The target is a DUF4274 domain-containing protein from Lysinibacillus, or possibly one domain of it.

Target sequence: MDTILYEQNLDKMCQQISKVSSSIILHAIVNHYNWDDGPESMIAALNNPVCAVITFMEMFELMEGDYWLKQTENELDGSPWKQQWKEMAEKLKVKLEL

The binder is an antibody Fv, which starts as: VH: EVQLVESGGGLVQPGGSLRLSCAASGFTIRYRTIHWVRQAPGKGLEWVASIRARLGTISYADSVKGRFTISADTSKNTAYLQMNSLRAEDTAVYYCARSFNPGFPYWGQGTLVTVSS VL: DIQMTQSPSSLSASVGDRVTITCRASQSVSDRLAWYQQKPGKAPKLLIYSADKLESGVPSRFSGSRSGTDFTLTISSLQPEDFATYYCQQLSSYPYTFGQGTKVEIK

Numbering runs sequentially along each chain. The target's mostly helical site combines acidic residues (D36, D37, E61, E64), hydrophobic ones (L62, W68, W81, W85) and loop residues such as Q8. All structures and binding effects here are computational predictions, not experimental measurements. Each candidate is compared with the parent sequence, the best design so far, and its mutations carry forward only if it improves on that parent.

What do heavy Y31G and T33I do to the interaction?

Prediction: They loosen it greatly, leaving no reliable pose. Heavy Y31 hydrogen-bonds to target E61 and rests against E61, L62 and E64, while heavy T33 bonds to target D36. Glycine gives up the packing and isoleucine the hydroxyl, so either could be responsible.

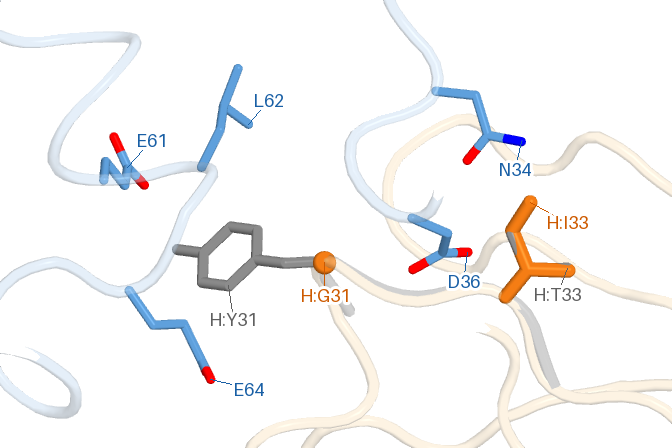
Heavy Y31G and T33I are laid onto the parent's pose, with old side chains gray, new ones orange, and target D36, E61, L62 and E64 blue. Each close-up shows one of several predicted models, with close polar atoms joined by dashes; some don't hold up in repeat predictions, and the text doesn't count them.

Would a candidate with heavy R32T and light S92N lose its grip?

Prediction: Yes, its grip loosens sharply. In the parent, heavy R32 bonds to the backbone of target L62 and M63, and light S92 to target Q8. Threonine may lack the reach, though the new contacts are uncertain.

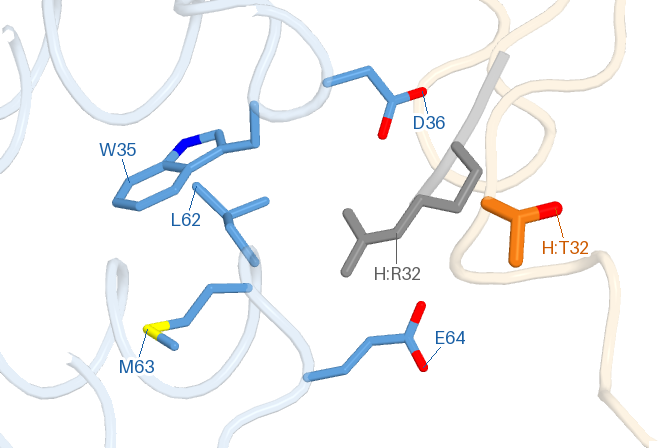
Heavy R32T is shown with target D36, L62, M63 and E64.

Is there any binding penalty from heavy S99H and F100G?

Prediction: Yes, a large one, with no dependable pose. Heavy S99 bonds to target D36, and heavy F100 lies against target W81 and W85. Histidine may crowd a small space, while glycine removes the ring that meets the tryptophans.

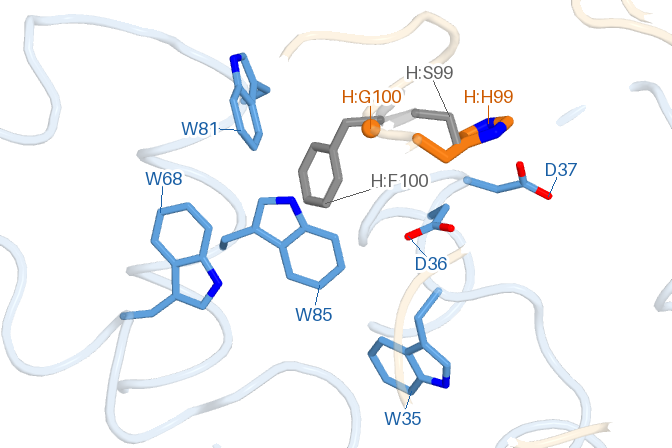
Heavy S99H and F100G appear with target D36, W68, W81 and W85.

Would heavy T33K and light R32L disrupt binding?

Prediction: Yes, severely, and the antibody's placement becomes uncertain. Leucine cannot keep the salt bridge from light R32 to target D37. Lysine complements the charge of target D36 but may be too long to fit where heavy T33 binds it.

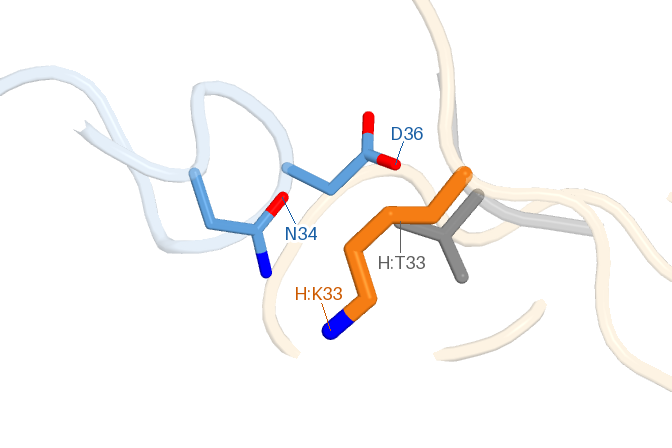
Heavy T33K is shown with target N34 and D36.

What does heavy Y31H alone do to the interaction?

Prediction: It loosens it greatly, and no clear pose emerges. The smaller, more polar ring probably replaces tyrosine poorly against target L62 and the carbon stems of E61 and E64.

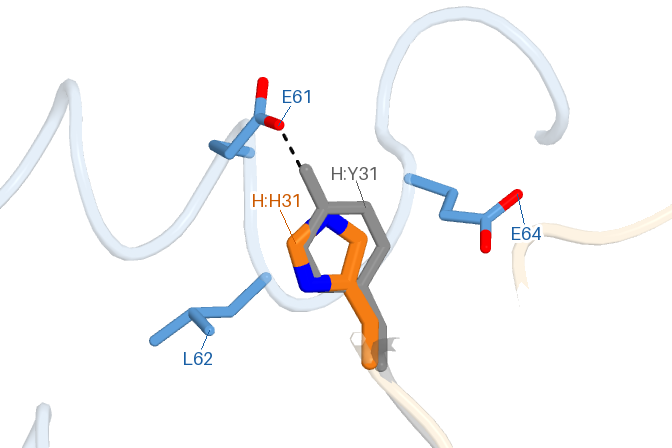
Heavy Y31H appears with target E61, L62 and E64.

Would the antibody lose grip with heavy Y31K and R54Q?

Prediction: Yes, badly, with no settled pose. Besides replacing the tyrosine, this removes an arginine that bonds to the backbone of target N31 and leans on L62. A positive charge near the target's glutamates is evidently not enough to compensate.

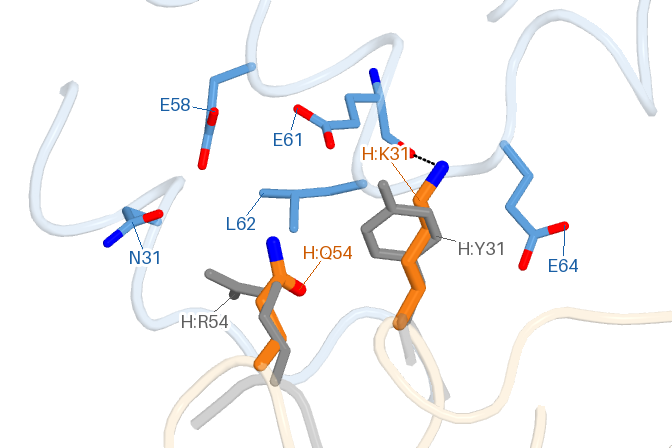
Heavy Y31K and R54Q are shown with target N31, E61, L62 and E64.

Do heavy R52Y and Y106R carry a binding penalty?

Prediction: Yes, a steep one. Heavy R52 bonds to the backbone of target H32 and Y33, and heavy Y106 rests on target W81. The new contacts cannot be placed, but tyrosine is unlikely to reproduce arginine's spread of hydrogen-bond donors.

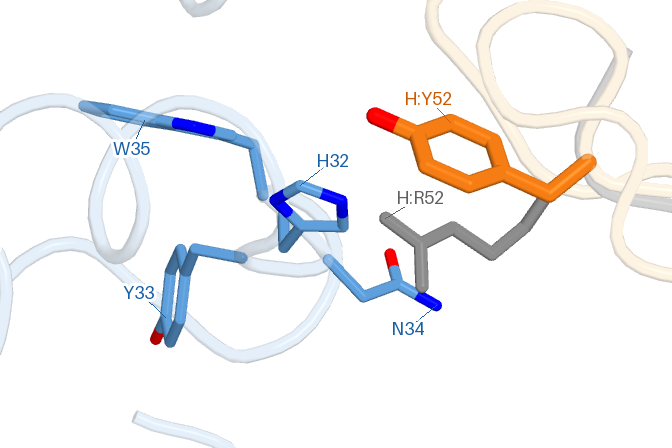
Heavy R52Y appears with target H32, Y33 and N34.

Would light S30D and R32H disrupt binding?

Prediction: Yes, strongly, leaving no trustworthy pose. Light S30 bonds to the backbone of target Q8, and light R32 pairs with target D37. Both mutations make the loop more negative, which probably suits this acidic surface poorly.

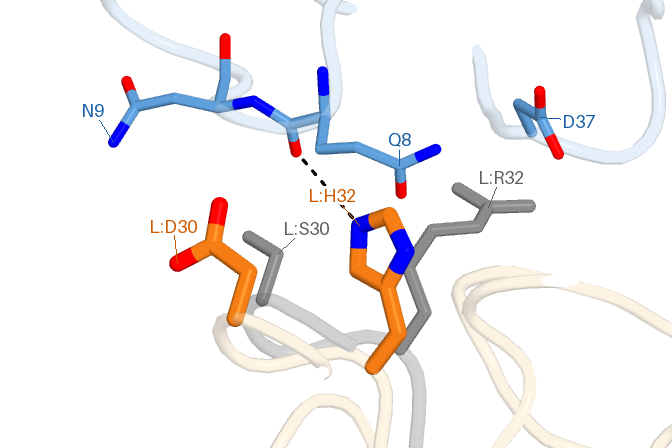
Light S30D and R32H are shown with target Q8, N9 and D37.

How do heavy T33S and F100Q affect the interaction?

Prediction: They loosen it greatly, and the pose is unresolved. Serine keeps a hydroxyl for target D36, whereas glutamine offers target W81 and W85 a polar amide instead of a ring. Glutamine is the likelier cause, though it is not tested alone.

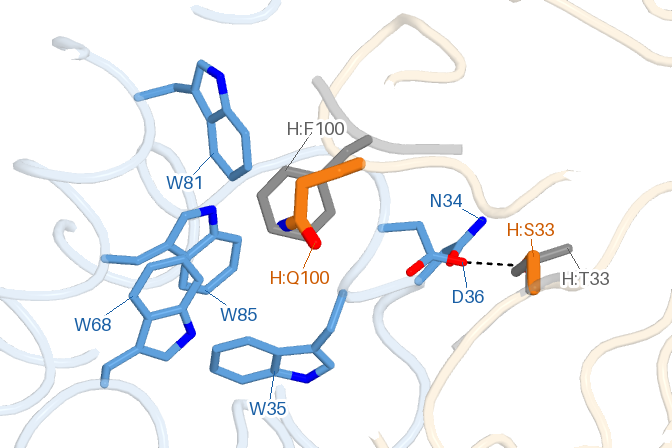
Heavy T33S and F100Q appear with target D36, W81 and W85.

Would a candidate with heavy M in both respects changed from the parent as Y31M and P102F lose grip?

Prediction: No, its grip tightens, and it becomes the parent sequence. Heavy M31 loses the hydrogen bond to target E61 but still lies against E61, L62 and E64. Heavy F102 presses on target D37, which proline only grazes.

Elsewhere, light R32 trades its salt bridge for contact with target Q8, heavy L55 meets target H32, and light S56 gains a bond to target D77. Better packing may outweigh the lost polar contacts, but neither mutation can take sole credit.

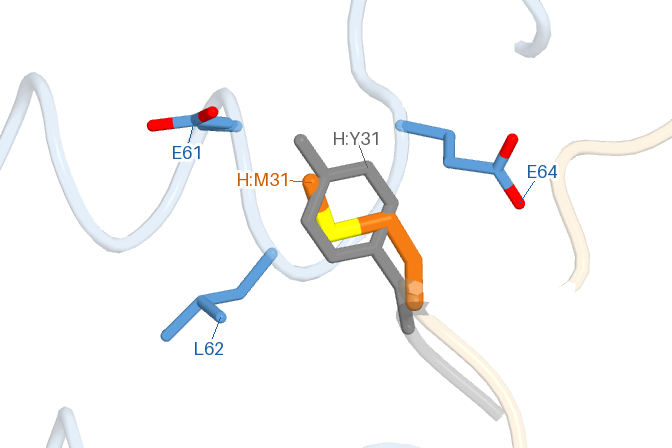
Heavy Y31M is shown with target E61, L62 and E64.

Is there a binding penalty from heavy L55F and light S56N?

Prediction: Yes, a large one, with no reliable pose. Heavy L55 sits against target H32, while light S56 bonds to target D77 and touches S79. Both replacements are bulkier and may not fit.

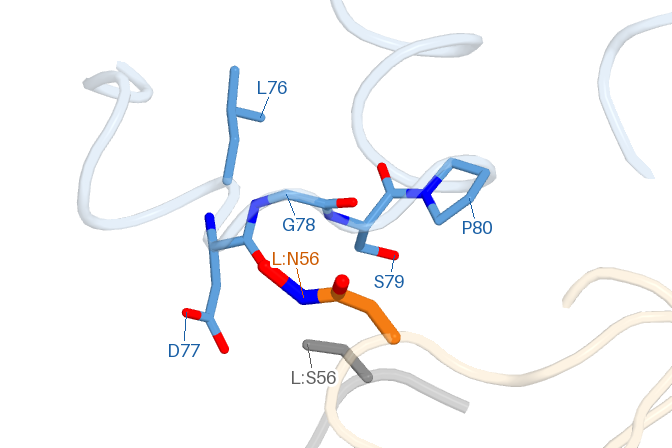
Light S56N appears with target D77, G78 and S79.

Would heavy Y106F and light R32S disrupt binding?

Prediction: Yes, severely. Phenylalanine keeps a ring for target W81 but drops the hydroxyl, and serine probably cannot reach target Q8 as arginine does. Without a clear pose, the cause stays open.

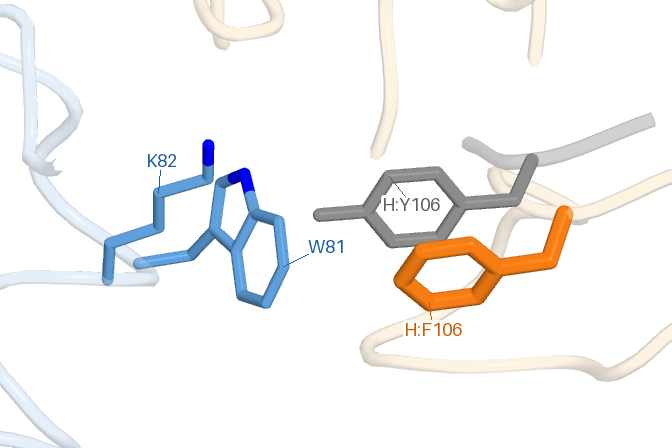
Heavy Y106F is shown with target W81 and K82.

What does heavy S99A do to the interaction?

Prediction: It tightens it, and the mutation joins the parent sequence. By now heavy S99 only brushes target D36, as does alanine, so the contacts do not explain the gain. Shedding a hydroxyl that no longer bonds to the target may make burial less costly.

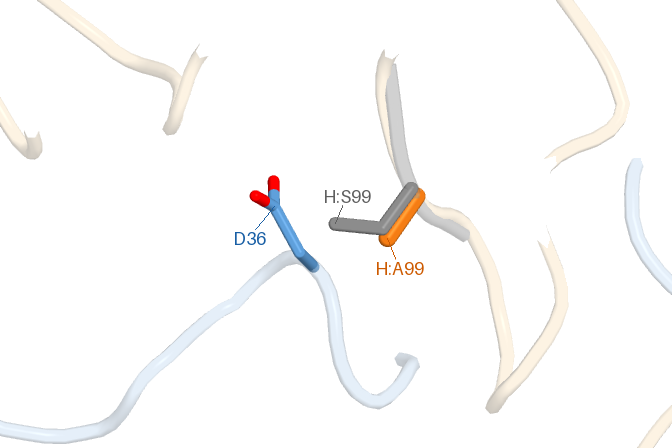
Heavy S99A appears with target D36.

Would the antibody lose grip with light R32F and S92N?

Prediction: Yes, drastically, and its placement is doubtful. Light R32 rests against target Q8, which light S92 holds through both backbone and side chain. A rigid ring or a longer amide could upset that arrangement.

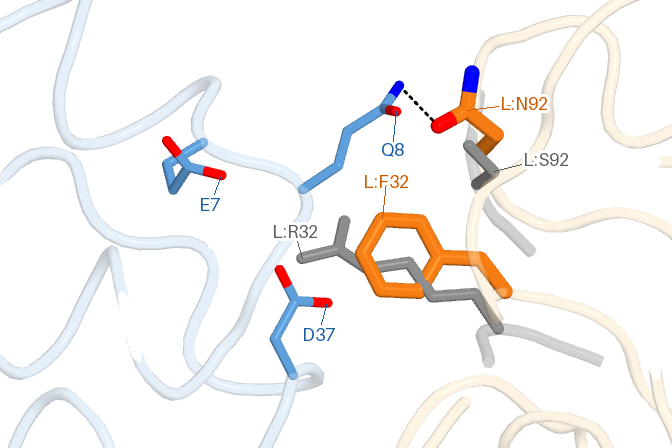
Light R32F and S92N are shown with target E7, Q8 and D37.

Any binding penalty from heavy I29L and T33V?

Prediction: None; they bring a bonus, and both carry forward. Heavy position 29 makes no lasting target contact before or after. In this parent, heavy T33 bonds to target D36 only through its backbone, and the similarly shaped valine keeps that bond. The hydroxyl seems dispensable, but the contacts leave the improvement unexplained.

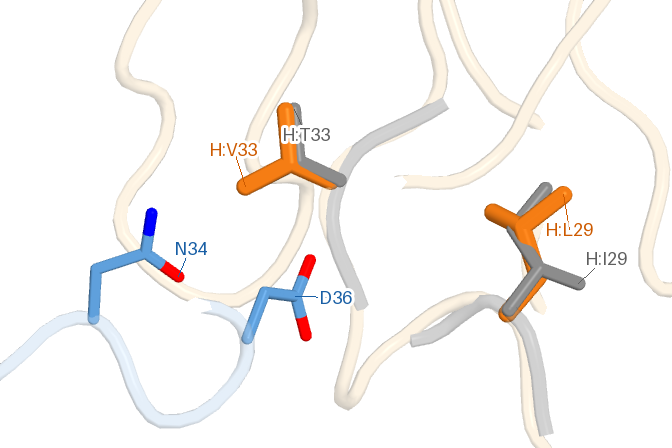
Heavy I29L and T33V appear with target N34 and D36.

Would light S28Y disrupt binding?

Prediction: No, binding looks about the same, and the parent sequence stays. Tyrosine settles against target Q8, which serine hardly reaches, but this added contact appears to contribute little.

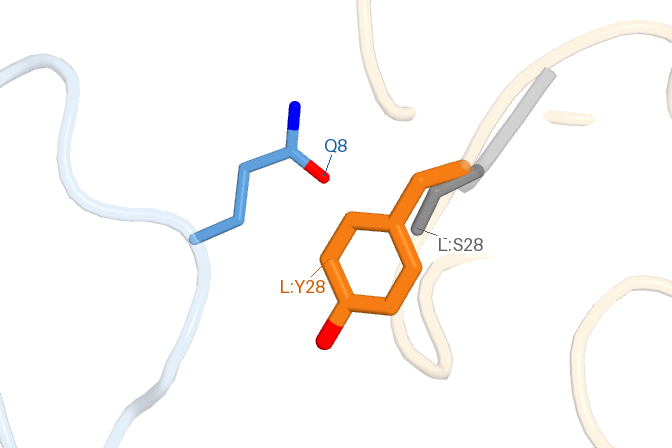
Light S28Y is shown with target Q8.

What does pairing heavy R52S with light S28Y do to the interaction?

Prediction: It loosens it. Light Y28 again meets target Q8, but heavy S52 loses arginine's bonds to the backbone of target H32 and Y33 and its contact with N34. Other contacts shift, including a new bond from heavy R54 to the backbone of target Y33, without making up the loss. Since light S28Y alone is about neutral, heavy R52S is the likely cause.

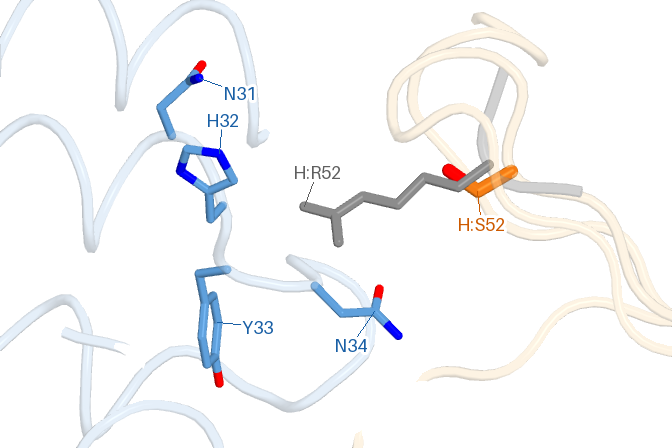
Heavy R52S appears with target H32, Y33 and N34.

The best design carries heavy I29L, Y31M, T33V, S99A and P102F, and is predicted to bind far better than the start, with a confidently modelled interface.

Final sequence: VH: EVQLVESGGGLVQPGGSLRLSCAASGFTLRMRVIHWVRQAPGKGLEWVASIRARLGTISYADSVKGRFTISADTSKNTAYLQMNSLRAEDTAVYYCARAFNFGFPYWGQGTLVTVSS VL: DIQMTQSPSSLSASVGDRVTITCRASQSVSDRLAWYQQKPGKAPKLLIYSADKLESGVPSRFSGSRSGTDFTLTISSLQPEDFATYYCQQLSSYPYTFGQGTKVEIK

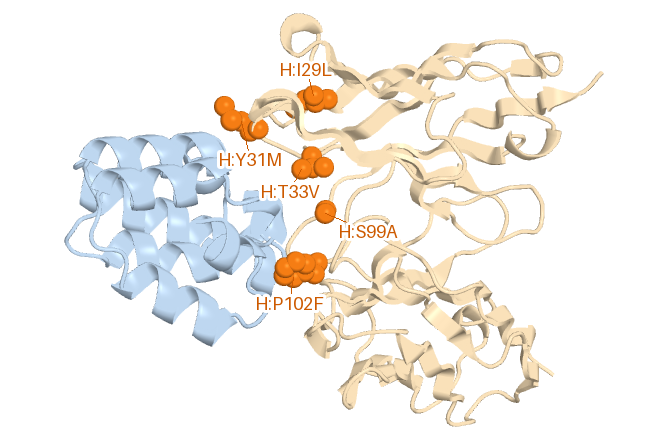
The final complex shows the target in pale blue, the binder in pale orange, and side chains that differ from the start as orange spheres.

The predictions favor arginines at heavy 32, 52 and 54 that bond to the target's backbone, with heavy R32 also forming salt bridges to target D36 and E64. The evidence is clearest for heavy R52. They also favor aromatic rings at heavy 100 and 106 against the target's tryptophans, with heavy N101 bonding to target D36, Q84 and W85.

Methionine at heavy 31 and phenylalanine at heavy 102 are favored as a pair, suggesting that even an acidic surface rewards nonpolar packing. Near target D36, the preference is for compact side chains: alanine at heavy 99 and valine at heavy 33, the latter tested together with heavy L29. On the light chain, the best model keeps S30, R32 and S92 around target Q8, Y49 and E55 beside target W81, and S56 beside target D77.

The predictions argue against histidine at heavy 31 and serine at heavy 52. Less certainly, because the mutations come in pairs, they disfavor removing the ring at heavy 100, replacing light R32, enlarging light S30, S56 or S92, and placing lysine at heavy 31 or 33 merely to match the target's charge.